Interviewer: The target is a helix-turn-helix protein from an unclassified Rhizobium, possibly just one domain of it.

Target sequence: MNQENGQDKSRRRTGLSSWQVRRITEYVDERLEGPVRVDDLAAAAKLSPGHFRRAFSVSFGMSPYAFVMQQRIERAQILLLTSEHEMGDIAFACGLSDHAHFSRLFRRFVGTTPSQWRHELGAQGASQDGMRKADLPPTQDQPLQ

Starting minibinder: MKISEKAAEELLKILEKKIKQRMKIPLSPKDRQEYLSKVFKLLFGVFSPEEAEEIIEKYLKEQ

The predicted pose of the binder on its target:
Amino acid sequence: MNQENGQDKSRRRTGLSSWQVRRITEYVDERLEGPVRVDDLAAAAKLSPGHFRRAFSVSFGMSPYAFVMQQRIERAQILLLTSEHEMGDIAFACGLSDHAHFSRLFRRFVGTTPSQWRHELGAQGASQDGMRKADLPPTQDQPLQ
Amino acid sequence: MKISEKAAEELLKILEKKIKQRMKIPLSPKDRQEYLSKVFKLLFGVFSPEEAEEIIEKYLKEQ
């Protein structure tokens, strides 16, 4: 194992190989319904945790944690648009333990609640759930545009 | 089909963003094909075969 020194350009600037990216994305896709630990991702890529975090950042442009959360929210968005599943079922499919937690995470990443977001996209027949509006949270910080 | 046009447009934006994000990652042609296969499976689960094929064709050829 080399030094973790920044002068080792080959190690510092090296991202993940195609094989490693494949293993990581498969691991995450297969386990989004449950816990996804960074150390397990590192092991799947056959890297130490420190090396993994650096190589992951080079390849993905974000931390492993942020990537996993983004994948969960993206899966939720897809399920909201493509299924008639209720919010609890969608939360479960995305590895989120309950509706309240799902709504808070979704709002953080998307800017509105899952029900509001689905409704605003035209009350798709799949789930014209009656969530009316609080589109932006009645909160005032929404003007962050 | 049963999904509104507005929702279909949003779904395509989400999928396009995912693909663009994956194109920044060094993927082999095989891995890229495998990823696209998962996306297509999703589309065929939601849209009619004709609609899904139109979406795929439009998306891939206009990229």

Designer: All structures and binding effects discussed here are inferred by computation rather than observed.

Interviewer: What happens when the binder gets I25→R/L42→S?

Designer: I25 rests against the target's V21 and F60, and L42 against its I78. The modelled interaction gets weaker, and no reliable pose emerges. Both replacements put polar groups at hydrophobic contacts, so either could be responsible.

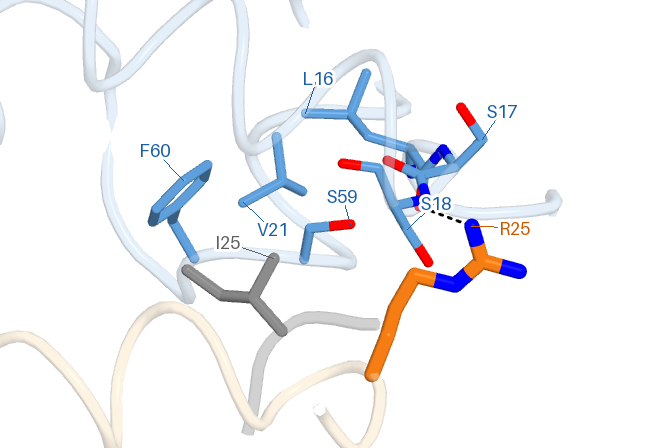
I25→R near target V21, S59 and F60, with the old side chain gray, the new one orange and target residues blue. The close-ups each come from a single predicted structure, whose polar contacts are dashed; only those that persist from model to model count as bonds in the text.

Interviewer: And S28→L on the starting design?

Designer: S28, in a binder loop, only grazes target S18. Leucine weakens the modelled interaction and leaves the pose uncertain. So light a contact doesn't explain that, though the loop may prefer a polar residue.

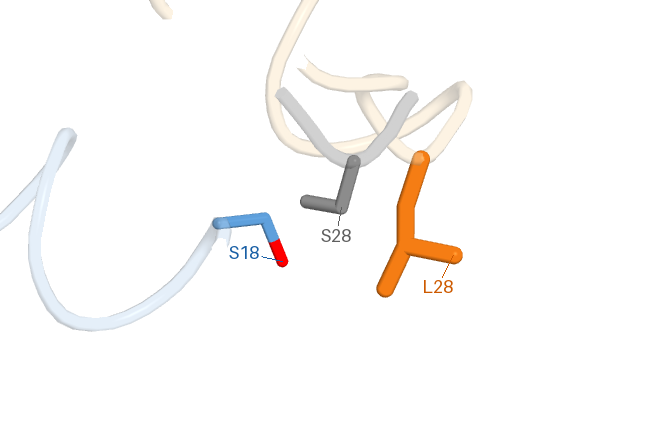
S28→L beside target S18.

Interviewer: What about I14→W?

Designer: I14, in the binder's first helix, lies against target Q77 and W117. The modelled interaction becomes much weaker, with no dependable placement of the binder. The indole ring is probably too bulky for this spot.

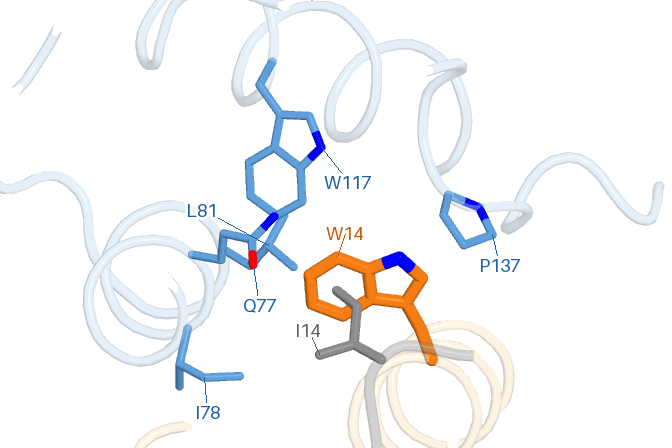
I14→W among target Q77, I78, L81 and W117.

Interviewer: How does E10→H/L11→A fare?

Designer: Binder E10 lies across the target's L81, W117 and L121, while L11 meets its I78 and T82. This mutant has a far weaker modelled interaction and no trustworthy pose. Alanine presumably gives up leucine's hydrophobic packing, but I can't separate that from the histidine's effect.

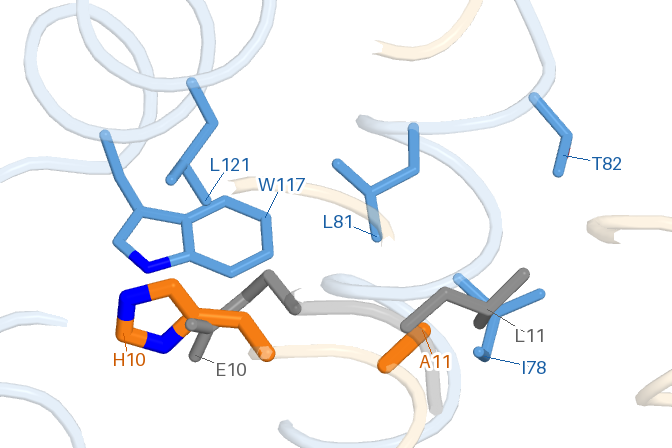
E10→H/L11→A with target I78, L81, T82, W117 and L121.

Interviewer: What does R22→Y do?

Designer: The binder's R22 leans on target T25. With tyrosine the modelled interaction gets stronger, so this becomes the current lead. Y22 keeps the T25 contact, and binder P26 now reaches target S59. A flat ring may cover threonine's methyl group better than a flexible, charged chain does.

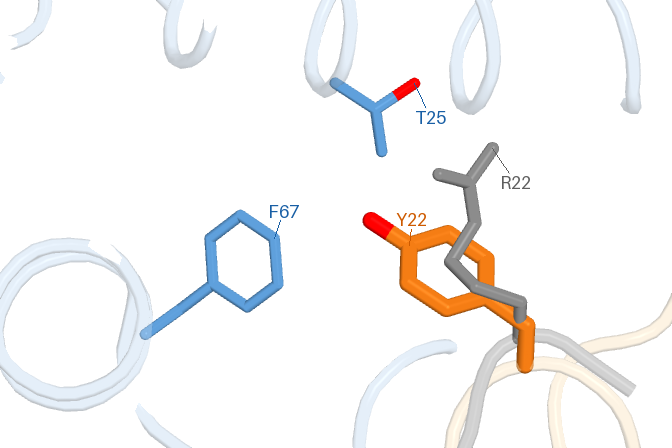
R22→Y near target T25 and F67.

Interviewer: Building on Y22, what about Q21→R/L27→K?

Designer: Binder Q21 hydrogen-bonds to target Q70, and the loop residue L27 sits against target V21. The modelled interaction weakens sharply, and the binder finds no convincing position. Lysine may suit the valine poorly, although this pair alone can't assign the blame.

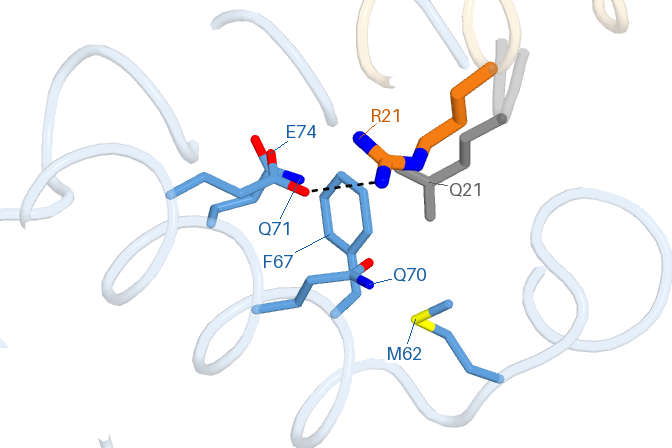
Q21→R near target F67, Q70 and E74.

Interviewer: And L11→G/D31→Q?

Designer: In the current lead, L11 contacts target I78, and D31, in the second helix, hydrogen-bonds to target S18. The result is a much weaker modelled interaction, with the pose unresolved. Glycine removes a hydrophobic side chain and tends to destabilize helices, while glutamine removes a negative charge near target R22. Both could matter.

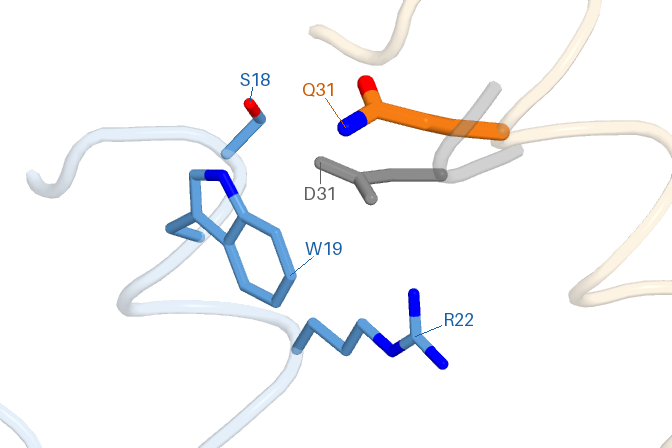
D31→Q, overlaid on the earlier design's pose, with target S18, W19 and R22.

Interviewer: How about E34→Y?

Designer: Binder E34 forms a salt bridge with target R22. Here the modelled interaction gets weaker. The tyrosine lies against that arginine and hydrogen-bonds to target E26, and binder K38 pairs with target D29, but binder P26 leaves target S59. The new contacts apparently don't repay the lost charge pair.

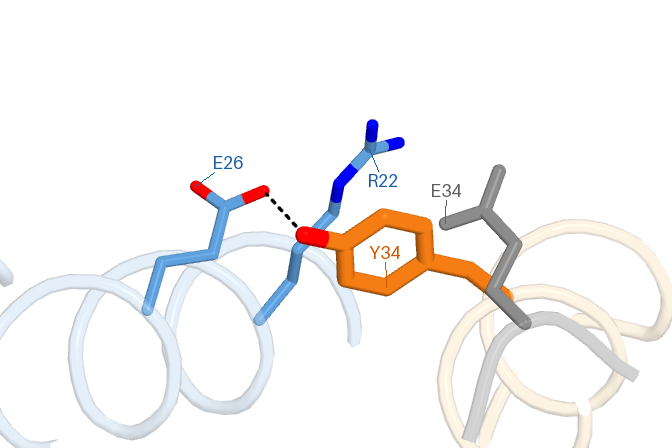
E34→Y with target R22 and E26.

Interviewer: What comes of E10→D/K18→Q?

Designer: E10 spans target L81, W117 and L121. Binder K18 lies along target E74, makes a salt bridge with it and hydrogen-bonds to target Q71. The modelled interaction is far weaker, and no pose is credible. Glutamine can't maintain the salt bridge, and aspartate is shorter and less suited to a helix, so either may contribute.

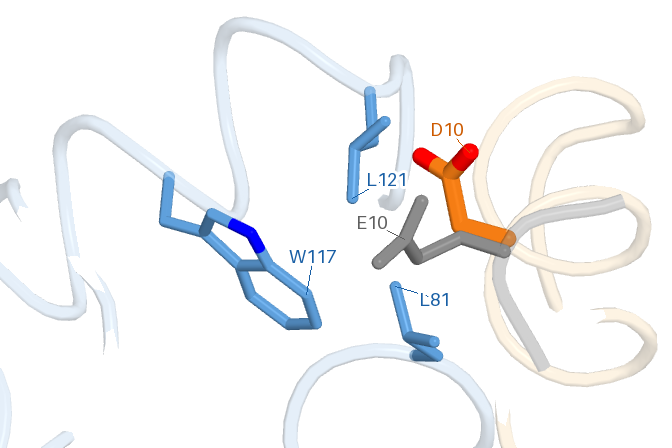
E10→D, superimposed on the earlier design's pose, with target L81, W117 and L121.

Interviewer: And V46→I?

Designer: V46, in the binder's second helix, touches target T82. The modelled interaction is essentially unchanged, so the current lead stays. Isoleucine still meets T82. Binder I14 gains target E74 and the S28 backbone hydrogen-bonds to target S18, while P26 loses target S59. The extra carbon seems merely tolerated.

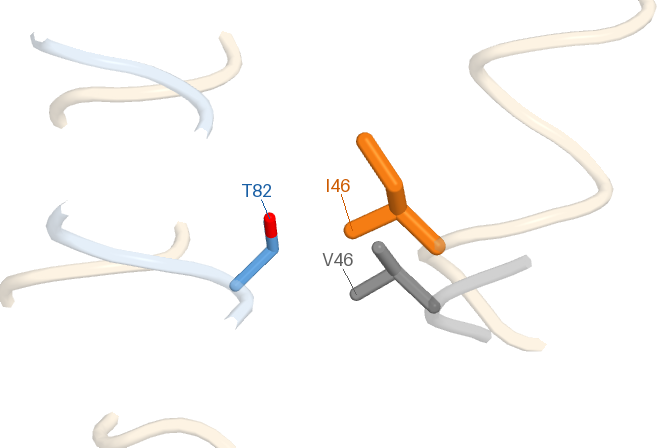
V46→I beside target T82.

Interviewer: What happens with Q21→R/P26→N?

Designer: Q21 has its hydrogen bond to target Q70, and the loop's P26 rests on target S59. This pair strengthens the modelled interaction and joins Y22 in the current lead. R21 keeps the Q70 bond, lies against target F67 and forms a salt bridge with target E74. N26 touches target S18 and hydrogen-bonds to the backbone of target L16, though binder K18 loses its bond to Q71.

Both new side chains plausibly help. Since R21 is accommodated here, L27→K becomes the likelier cause of the earlier loss.

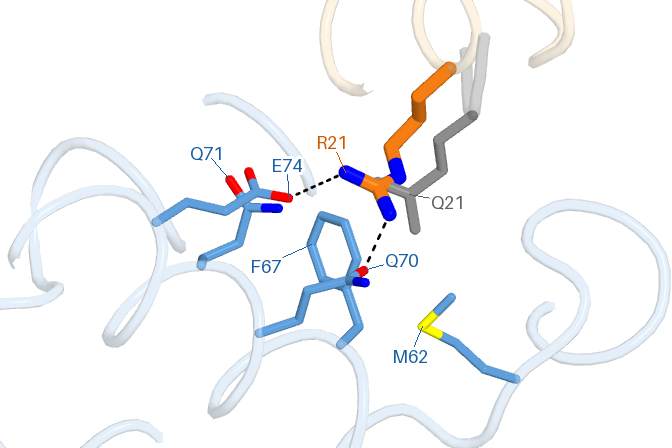
Q21→R with target F67, Q70 and E74.

Interviewer: From there, what about I25→A/S28→D?

Designer: I25 contacts target V21 and F60, and S28 just brushes target S18. The modelled interaction gets stronger, and both replacements enter the current lead. A25 touches target V21, S59 and F60, while D28 still only skims S18. Binder K18 regains Q71, and R21 gains target F60 but loses its Q70 bond.

A smaller residue may let the helix settle closer, and aspartate keeps the loop polar. That would fit the earlier arginine and leucine results, but neither replacement is isolated.

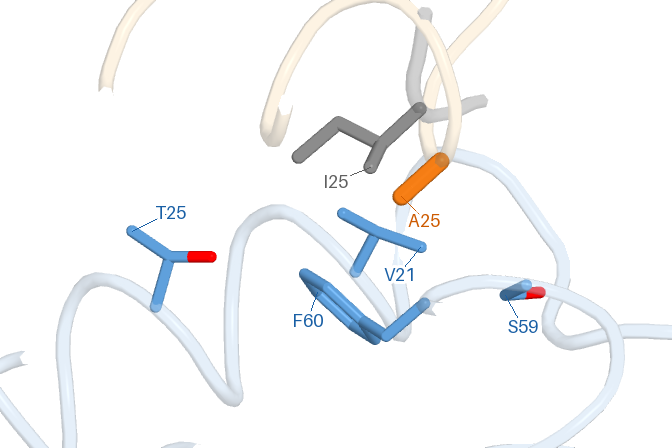
I25→A among target V21, T25, S59 and F60.

Interviewer: How does K2→H/E10→A do?

Designer: Binder K2 has no lasting target contact, whereas E10 covers target L81, W117 and L121. The modelled interaction hardly changes, and the current lead is kept. H2 stays free, A10 only grazes those target residues, and binder K38 loses a salt bridge to target E26. Glutamate therefore looks dispensable. The earlier losses involving position 10 may reflect the partner replacements, or a poor fit of histidine and aspartate.

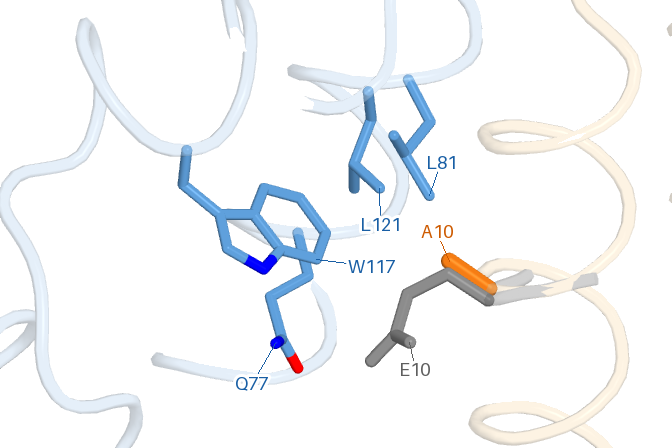
E10→A near target L81, W117 and L121.

Interviewer: And L11→I/L15→Y?

Designer: L11 sits on target I78 and T82, and binder L15 makes only light contact with I78. The modelled interaction gets much weaker. I11 keeps I78 but trades T82 for target L81, and Y15 presses on I78. Farther away, binder Y22 loses target V21, and N26 loses target S18. The altered shapes may shift the helix enough to loosen its other end.

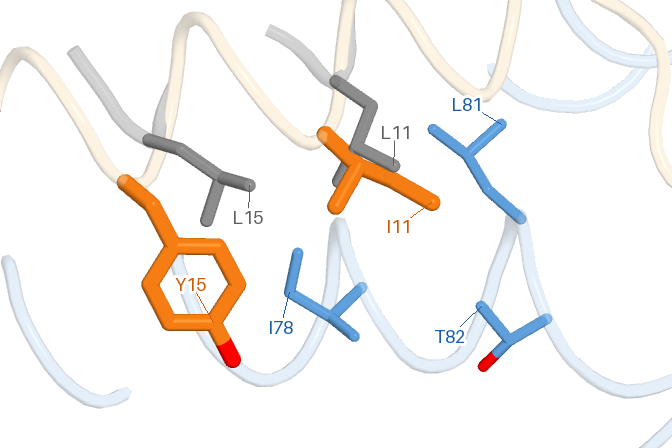
L11→I/L15→Y with target I78, L81 and T82.

Interviewer: What about K17→S/V46→I?

Designer: Binder K17 skims target Q70 and E74, and V46 meets target T82. A weaker modelled interaction results. S17 only brushes E74, and I46 keeps T82, but binder L11 loses it. V46→I was neutral on an earlier design, so I suspect the serine, which removes positive charge near E74 and favors helices less.

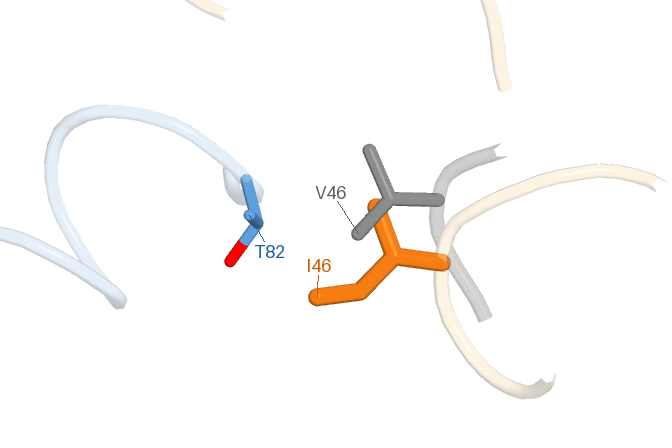
V46→I next to target T82.

Interviewer: What does M1→H/P49→A do?

Designer: Neither M1, at the binder's tip, nor P49, in its third helix, contacts the target consistently. The modelled interaction stays about level, and the current lead stands. The new residues make no stable contacts either, which probably explains it, although binder K38 again loses target E26.

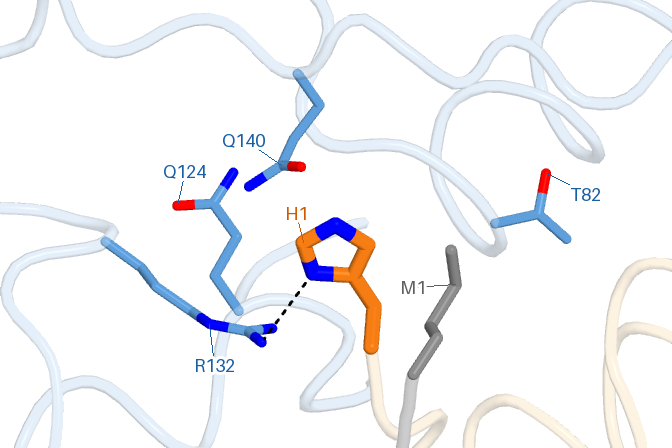
M1→H with target T82, Q124, R132 and Q140.

Interviewer: And L11→I by itself?

Designer: Leucine contacts target I78 and T82. Its isomer makes the modelled interaction weaker. I11 touches target L81 instead, as does binder A7. Isoleucine branches nearer the backbone, so shape probably matters here beyond hydrophobicity. The larger loss with L15→Y suggests that the tyrosine added its own penalty.

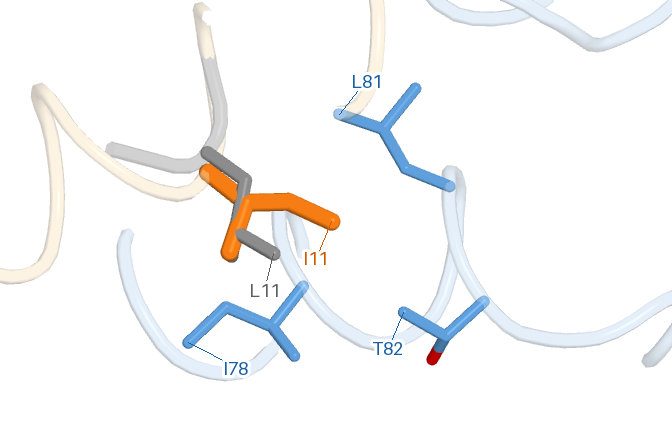
L11→I among target I78, L81 and T82.

Interviewer: How does K2→Q/R21→Y fare?

Designer: K2 makes no regular contact, while R21 lies against target F60 and F67 and pairs with target E74. The modelled interaction turns far weaker. Q2 stays free, and Y21 contacts target M62 in place of all those partners. Since position 2 tolerated histidine, losing arginine's packing and charge is the likelier cause.

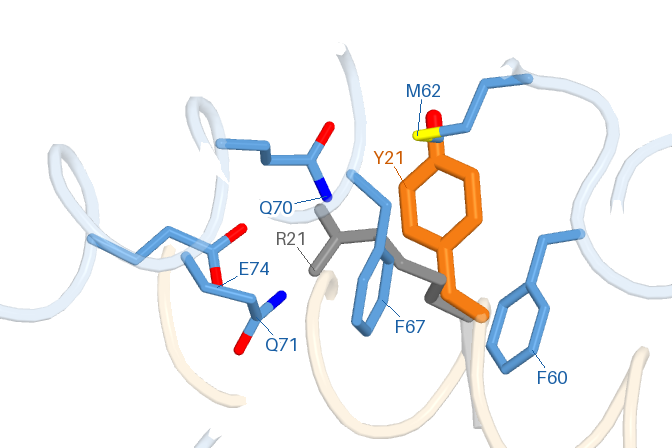
R21→Y near target F60, M62, F67 and E74.

Interviewer: Which design comes out best overall?

Designer: The one carrying Q21→R/R22→Y/I25→A/P26→N/S28→D. Its modelled interaction is much stronger than the starting design's, and its predicted interface is confident.

Final sequence: MKISEKAAEELLKILEKKIKRYMKANLDPKDRQEYLSKVFKLLFGVFSPEEAEEIIEKYLKEQ

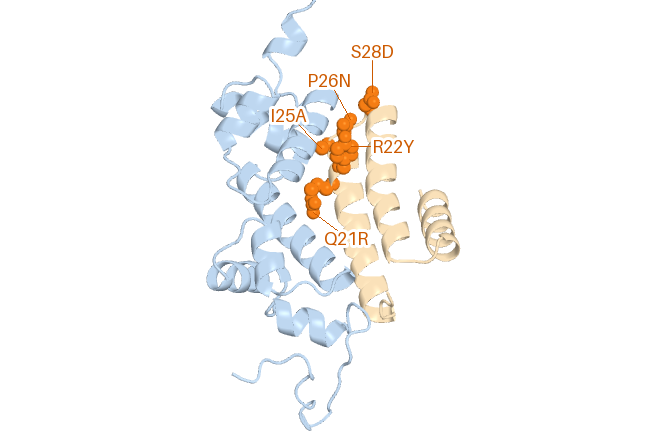
The final complex, with the target pale blue, the binder pale orange and side chains that differ from the start as orange spheres.

Interviewer: What does this target want from a binder?

Designer: The predictions favor an interface carried mainly by the first helix. That means leucine at 11 against target I78 and T82, a moderately sized hydrophobic residue at 14, and positive charges at 18 and 21 facing target E74, with arginine at 21 also covering target F60 and F67. They favor tyrosine at 22 against target V21 and T25, and probably a small residue at 25. Beyond that helix, they lean toward polar residues at 26 and 28 near target S18, leucine at 27, and acids at 31 and 34 toward target R22.

They disfavor tryptophan at 14, shrinking or reshaping L11, and tyrosine at 21 or 34. On evidence from paired replacements only, they also argue against tyrosine at 15, serine at 17 and positive charge at 25 or 27. Positions 1, 2 and 49 appear tolerant, as does alanine at 10.